Changing a minibinder against an AraC/XylS-type helix-turn-helix protein

The starting design is a 94-residue helical minibinder that lays its first helix across an HTH araC/xylS-type domain-containing protein from Gammaproteobacteria.

Target sequence: MQPRPIAETSSPFPSPTQGLDWGNDHHHARIANVLRHMQAHFAEPLDINALADIASMSQSSLHQHFNAVTNASPLQYIKAIRLHRAQHLLSDSQLSVSEAAWEAGYQSLSQFSREYKRLFGDVPSRAVGSVVG

Starting design: SAADFKILVESNLFYLYQKLMYMINNDASLKDMEKQLKAMKRSVKSFEKEIKKAPISKESRKEIEEILEEIKELVKEAEEAIKEKKKEDKERKR

Computed backbone of the complex, before any changes:
């Protein structure tokens, strides 16, 4: 089974786990700010210090609260964003594999191809030129 | 805010779905895939309850509910993929 491209909106989806209070937790608003930053800057090198500053948290606290919201580390999450965006670019535009990798923030085409195939089950070149509705 | 609520909902389910697809595409055990699928279903149900309580506009609530419906379709597709893999395993025993 191949994963389907996620819709063109820039919207990943969270899960409320036990103890997550969406309406009353100042930590959730801070993590929302981190997520907005990562979605706007996913192609830039990951800077944990900058994310911690955005959240007004220590790095340790950032990892804890980020994981509670996303079920991932910031590194795991940004890789997922990058690969999803690259898949979208390959199917929705006329970008080459190398152009999509560059736009997604990869500096190594071989690393991109390996990580892409690991996540989606197929090589990036197979997605080139596909129309997404 | 509604925007904060939306991105938190979207971020959590995005990664859970990616993790499930990773498992399917890398031949994780049926047990692990079913466990992940159940976790994702629980998360969707929890979000449905939270959105009903959230202090957001009717328009924002509808927007987030539409996102949840899209995710439920993805969960259904993943569930069918797991069922097909389970059926294939049974046929190999025949």
């Amino acid at each position: 089974m191949q994963p389907r491209p996620i819709a063109e909106t820039s919207s990943p989806f969270p899960s409320p786990t036990q103890g997550l209070d969406w309406g009353n937790d100042h930590h959730h608003a801070r993590i929302a700010n981190v997520l907005r930053h990562m979605q706007a800057h996913f192609a830039e090198p990951l800077d944990i210090n900058a994310l911690a500053d955005i959240a007004s948290m220590s790095q340790s606290s950032l990892h804890q609260h980020f994981n509670a919201v996303t079920n991932a580390s910031p590194l795991q999450y940004i890789k997922a964003i990058r690969l999803h965006r690259a898949q979208h670019l390959l199917s929705d535009s006329q970008l080459s594999v190398s152009e999509a990798a560059w736009e997604a923030g990869y500096q190594s085409l071989s690393q991109f191809s390996r990580e892409y195939k690991r996540l989606f089950g197929d090589v990036p070149s197979r997605a080139v030129g596909s129309v997404v509705g | 805010s509604a925007a904060d609520f939306k991105i938190l909902v979207e971020s959590n389910l995005f990664y859970l779905y990616q993790k499930l697809m990773y498992m399917i595409n890398n031949d994780a055990s049926l047990k692990d895939m079913e466990k992940q699928l159940k976790a994702m279903k629980r998360s969707v149900k929890s979000f449905e309850k939270e959105i009903k309580k959230a202090p957001i506009s009717k328009e924002s609530r509808k927007e987030i509910e539409e996102i949840l419906e899209e995710i439920k379709e993805l969960v259904k597709e993943a569930e069918e993929a797991i069922k097909e893999k389970k059926k294939e395993d049974k046929e190999r025993k025949r």

Along that helix, binder D4 forms a salt bridge with target R36, while binder I7, L8, S11, F14 and Y15 cover a largely nonpolar surface that includes target A32, L35, V69, Y77 and A80. Farther on, binder N25 and N26 hydrogen bond to the backbone of target L119 and R118. The binder's second helix rests against target W22, in a loop.

All structures and outcomes here come from computation, with nothing measured by experiment. Every change is made in the binder, and each mutant is built from and compared with the reference, the best design so far.

Does Q18→M make the binder–target association less stable? Q18, in the first helix, lies against target L119.

Result: No, association is predicted to become more stable, and this mutant becomes the reference. The binder repositions, and M18 touches target H84 and F120 as well as L119. A flexible, nonpolar methionine probably suits this hydrophobic patch better than an amide does.

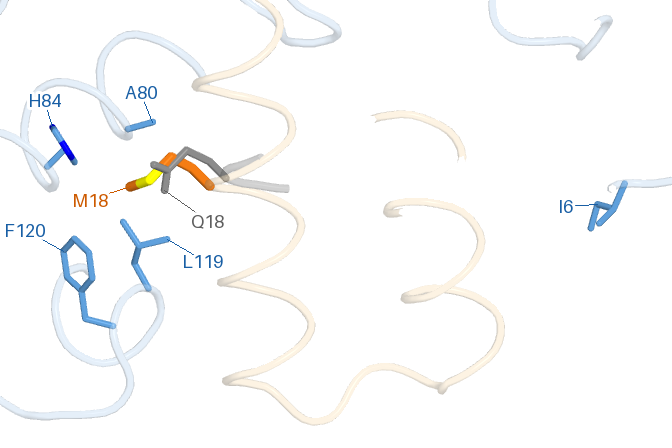
Q18→M near target H84, L119 and F120, with the old side chain gray, the new one orange and target residues blue. The close-ups each come from a single predicted structure, whose polar contacts are dashed; a bond that most other predictions lack is treated as absent in the text.

How does F5→Y fare against the target compared with the reference? F5, early in the first helix, contacts target L20 and W22.

Result: It is predicted to fare worse. Y5 keeps W22 but loses L20 as the binder moves. The added hydroxyl may be unwelcome among these nonpolar loop residues.

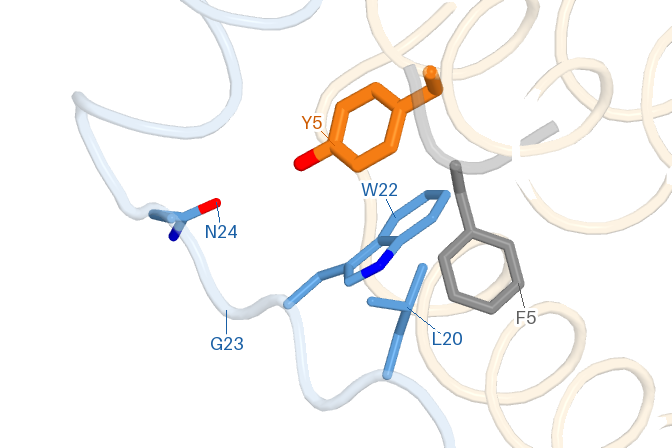
F5→Y beside target L20 and W22.

Is it true that S11→L would impair recognition of the target? S11, midway along the first helix, touches target L35 and hydrogen bonds to target Y77.

Result: True, predicted recognition is severely impaired. The mutant has no reliable placement on the target. Leucine cannot make the hydrogen bond and is probably too bulky for the site.

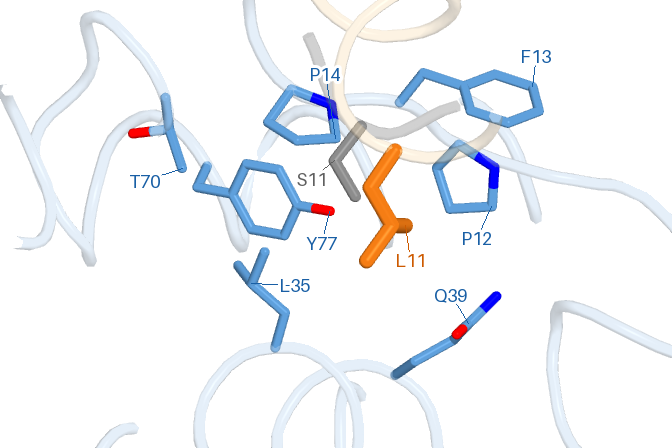
S11→L among target L35, Q39 and Y77.

Is N26→I/K38→R positive, negative or null for affinity? N26, in the loop after the first helix, hydrogen bonds to the backbone of target R118. K38, in the second helix, has no consistent target contact.

Result: Negative, by prediction. The binder shifts, and neither new residue holds on to the target. Losing the backbone bond is a plausible cause, but the two changes are not separated.

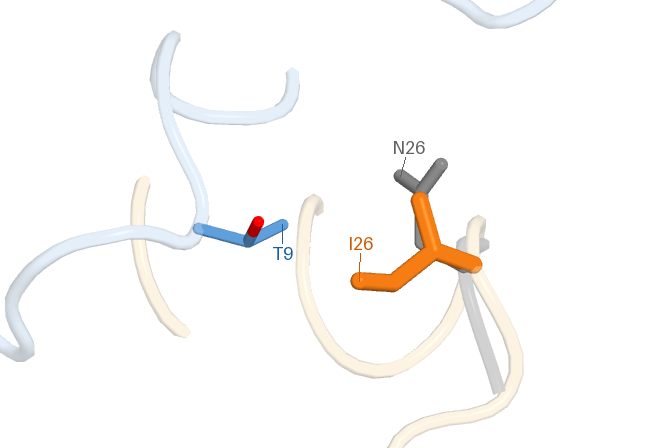
N26→I near target T9, with the old binder overlaid on the new pose.

Does I7→E/A54→G make the association less stable? I7, in the first helix, contacts target A32, L35, R36 and Q39, and the loop residue A54 touches target W22.

Result: Yes, the computed association is far less stable, and no dependable arrangement emerges. Glutamate puts a charge beside nonpolar A32 and L35, while glycine removes a methyl group and may loosen the loop. Either could be responsible.

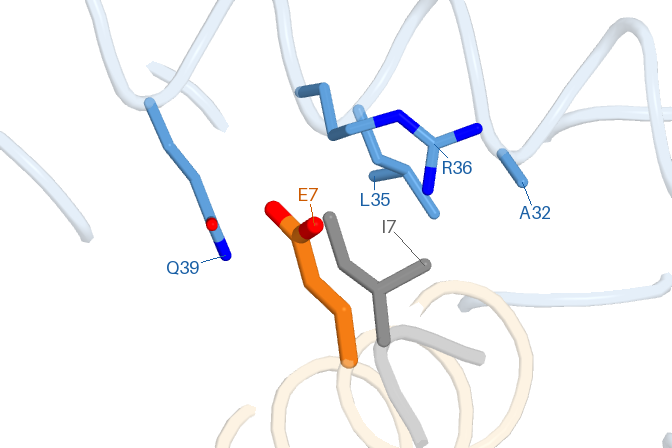
I7→E near target A32, L35 and R36, with the mutant overlaid on the earlier design's pose.

How does N12→V compare with the reference? N12, in the first helix, touches target P16 and hydrogen bonds to the backbone of target V69.

Result: It fares about equally in the prediction, so the reference stays. V12 rests against target F13 and V69. Nonpolar contact may make up for the missing hydrogen bond.

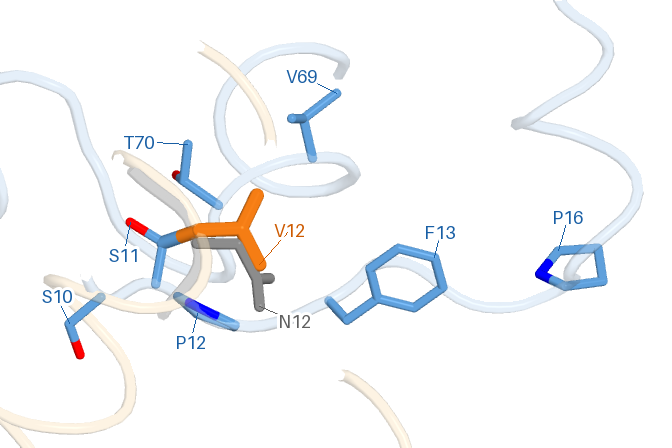
N12→V near target F13, P16 and V69.

Would I7→L impair recognition? I7 lies across target A32, L35, R36 and Q39.

Result: Yes, recognition is predicted to suffer. L7 keeps the first three but loses Q39, and the binder moves. The two side chains are similarly hydrophobic, so shape probably matters: isoleucine branches closer to the backbone.

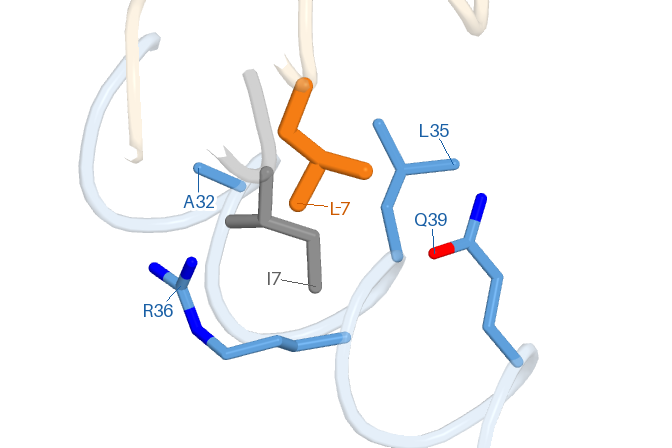
I7→L facing target A32, L35, R36 and Q39.

How does N25→V rate for affinity? N25, at the end of the first helix, hydrogen bonds to the backbone of target L119 and touches target G121.

Result: Negative in the model, which cannot place the mutant with confidence. Valine has no side-chain group to make that bond, so this end of the helix may lose an anchor.

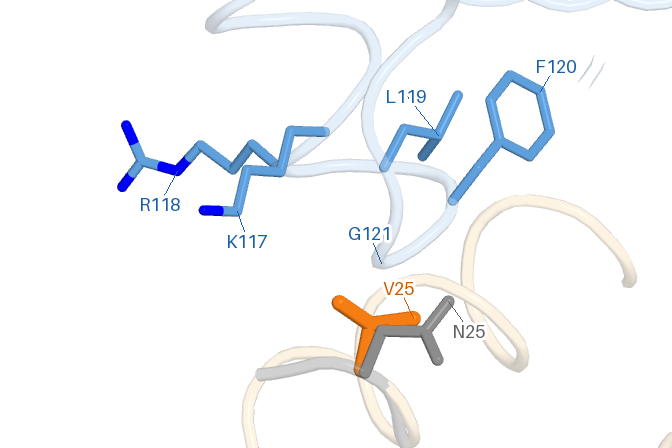
N25→V beside target L119 and G121.

Does L8→K make the association less stable? L8, in the first helix, sits against target H28, A32 and V69.

Result: Yes, it is predicted to be much less stable, with no trustworthy pose. Burying a charge in this mostly nonpolar site is likely costly.

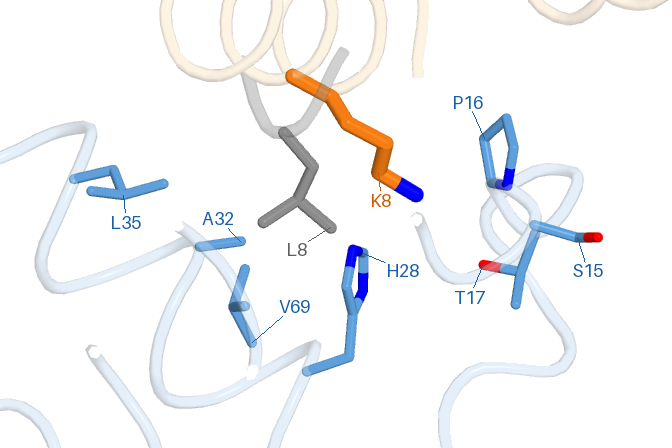
L8→K among target H28, A32 and V69.

How does S11→K fare against the reference? The serine fits against target L35 and bonds to target Y77.

Result: It is predicted to fare far worse, and its position on the target is uncertain. A charged and a nonpolar replacement now give the same outcome, suggesting that the site needs serine's small size, its hydroxyl or both.

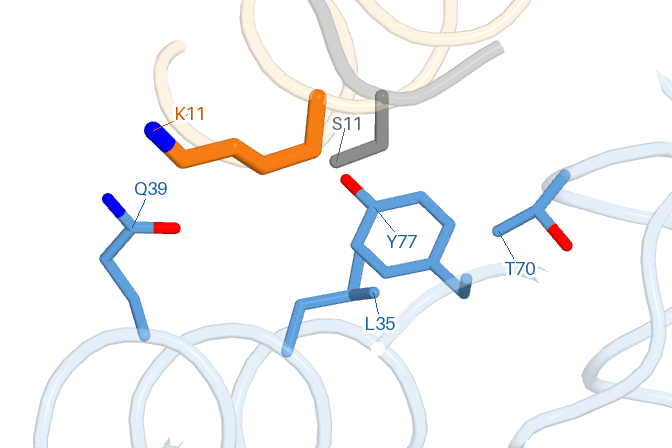
S11→K among target L35, Q39 and Y77.

Is it true that Y17→K would impair recognition? Y17 belongs to the first helix but makes no regular contact with the target.

Result: Not true; predicted recognition improves greatly, and this mutant becomes the reference. K17 makes no regular contact either, but the binder settles differently. Binder F5, L8 and N12 gain target P16, I31 and F13, respectively, while binder M18 gives up target H84 and F120. The effect appears indirect, and the contacts do not explain its size.

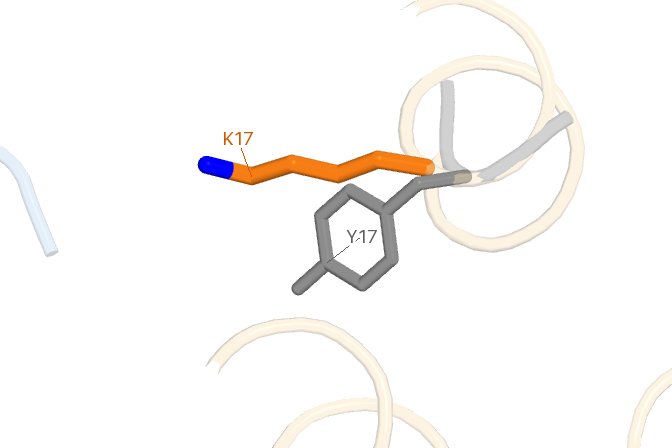
Y17→K, with no target residue near enough to draw.

Is E50→Q positive, negative or null for affinity? E50, in the second helix, now hydrogen bonds to target S15.

Result: Most likely null, according to the prediction, and the reference stays. Q50 only grazes target L20. Neither the charge nor the bond to this loop seems to contribute much.

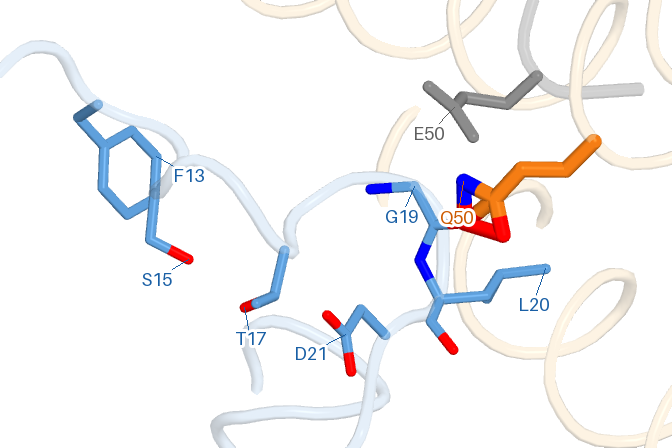
E50→Q near target S15 and L20.

Does L8→W make the association less stable? L8 now nestles among target H28, I31, A32 and V69.

Result: Yes, modelled stability falls. W8 loses all of these partners and lies against target W22 as the binder shifts. Tryptophan is probably too large for the site, so hydrophobicity alone seems insufficient.

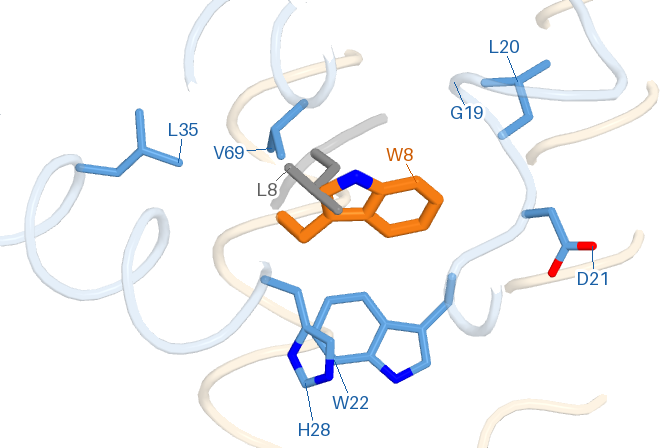
L8→W near target W22, H28 and V69.

How does I7→T/Y15→M compare with the reference? Both sit in the first helix, I7 against target A32, L35 and R36, and Y15 against target N71, A72, Q76, Y77 and A80.

Result: It is predicted to fare better and becomes the reference. T7 keeps A32 and L35 and hydrogen bonds to R36, while M15 retains A72, Y77 and A80. New hydrogen bonds also join binder S11 to target Q39 and binder K19 to the backbone of target N71. Threonine offers isoleucine's branching plus a hydroxyl, and the slimmer methionine may let the helix settle, but neither change can be credited alone.

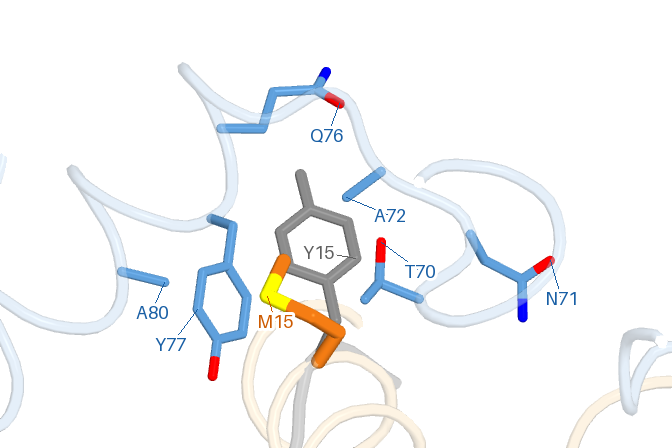
Y15→M near target A72, Y77 and A80.

Would K19→Y/A39→K impair recognition? K19, in the first helix, touches target N71 and bonds to its backbone. A39, in the second helix, just brushes target P12.

Result: Yes, the computed recognition is poorer. The binder moves, and neither new side chain keeps a lasting target contact. The lost N71 bond is a candidate cause, though this pair alone cannot establish that.

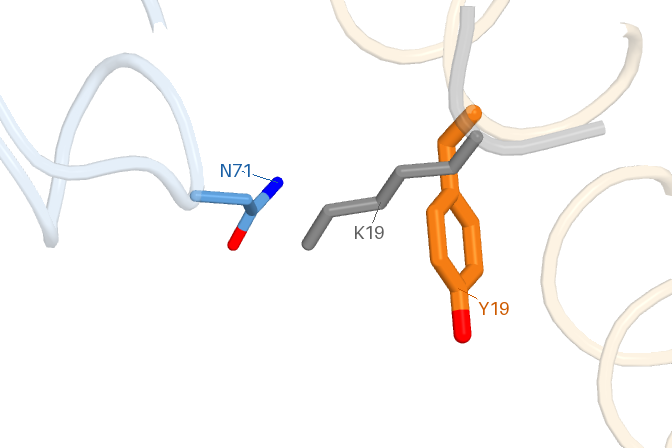
K19→Y beside target N71.

How does L68→I rate for affinity? L68 lies in the third helix, with no persistent target contact.

Result: Null, by prediction, so the reference stays. I68 also stays off the target. The pose shifts somewhat, but this conservative swap away from the interface seems tolerated.

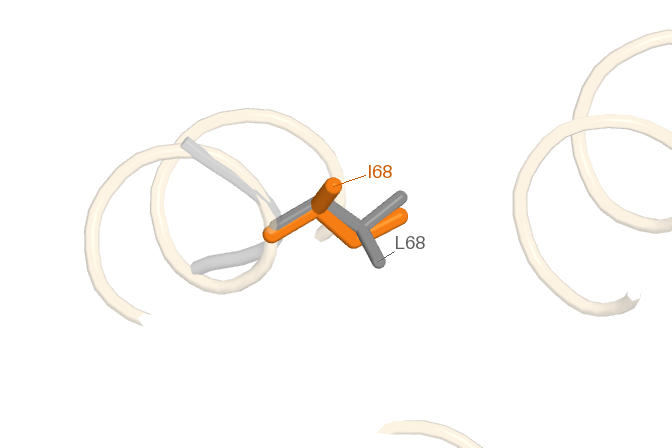
L68→I with the old binder overlaid on the new pose and no target residue close enough to show.

Does K19→Y alone make the association less stable? The lysine reaches the backbone of target N71.

Result: Yes, association is expected to weaken. Y19 leaves N71 and lies against target I6, P12 and F13. These nonpolar contacts apparently do not replace what lysine provides, and this change could account for the earlier pair's decline.

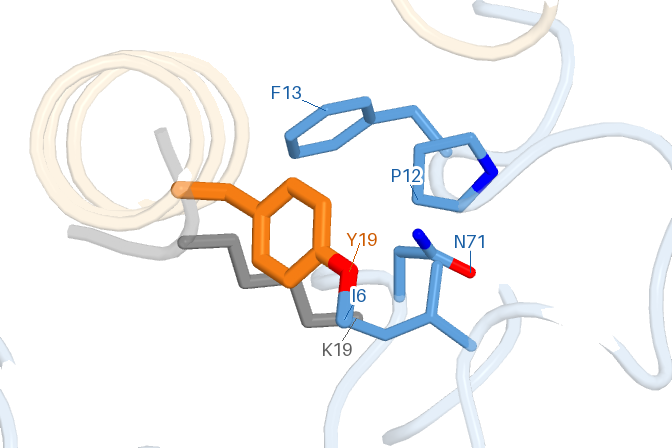
K19→Y with target I6, P12, F13 and N71.

How does M15→Q/A39→K fare against the reference? M15 covers target A72, Y77 and A80, while A39 lightly touches target P12.

Result: It is predicted to fare worse. In a shifted pose, Q15 touches target T70 and A72 but loses Y77 and A80, and K39 has no stable partner. A polar amide may suit this nonpolar patch poorly, although two changes are in play.

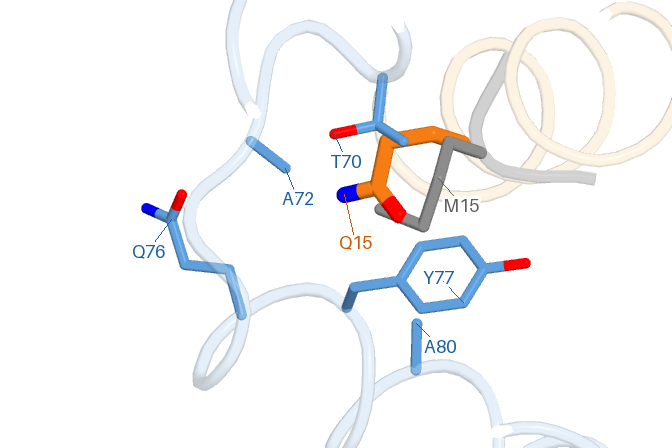
M15→Q near target T70, A72, Y77 and A80.

Is it true that A39→K alone would impair recognition? The alanine makes only glancing contact with target P12.

Result: Not true; predicted recognition stays steady, and the reference is kept. K39 finds no consistent partner on the target. This points to K19→Y and M15→Q as the likely causes of the decline in the pairs containing A39→K.

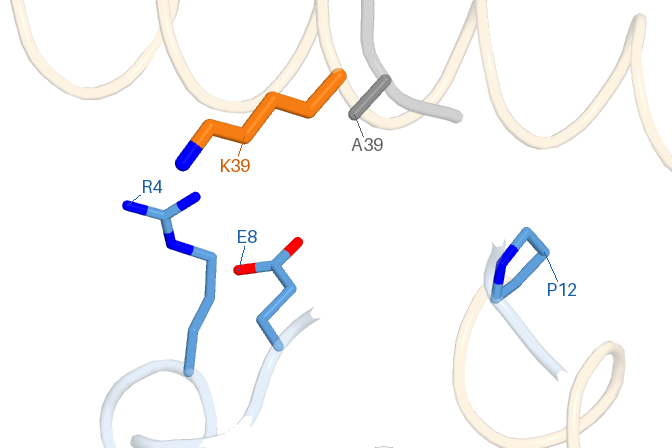
A39→K near target R4, E8 and P12.

The best design overall carries I7→T/Y15→M/Y17→K/Q18→M. It is predicted to bind far better than the starting design, and its interface is modelled with confidence.

Final design: SAADFKTLVESNLFMLKMKLMYMINNDASLKDMEKQLKAMKRSVKSFEKEIKKAPISKESRKEIEEILEEIKELVKEAEEAIKEKKKEDKERKR

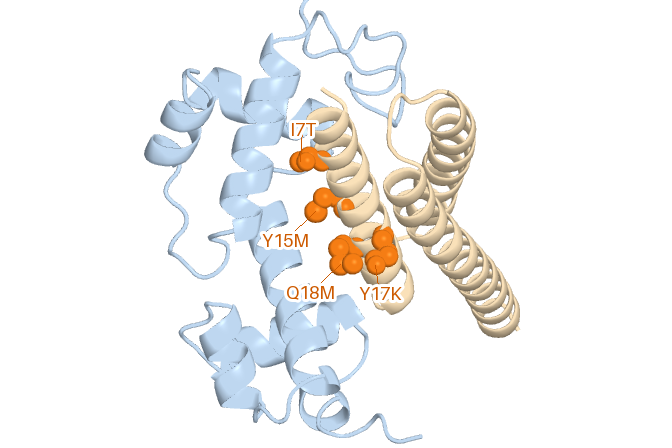
The final complex, with the target pale blue, the binder pale orange and side chains that differ from the start as orange spheres.

For this target, the predictions favor one helix with closely fitted side chains. Binder position 8 suits a medium nonpolar residue such as leucine, against target I31, A32 and V69, and position 11 a small serine bonding to target Y77. Phenylalanine is preferred to tyrosine at 5, beside target W22. Methionine suits 18, against target L119, and methionine at 15 works together with threonine at 7. Binder F14, on target Y77, A80, I81 and H84, and the salt bridge from binder D4 to target R36 appear in both the starting and final designs but are untested.

The predictions also favor polar side chains that reach the target's backbone: binder K19 to target N71, binder N25 to target L119 and, less certainly, binder N26 to target R118. Lysine is strongly preferred to tyrosine at 17 despite lying off the interface, while binder positions 12, 39, 50 and 68 tolerate the changes tried. They argue against bulk at 11, charge or a large ring at 8, leucine at 7, tyrosine at 19, valine at 25 and probably glutamine at 15.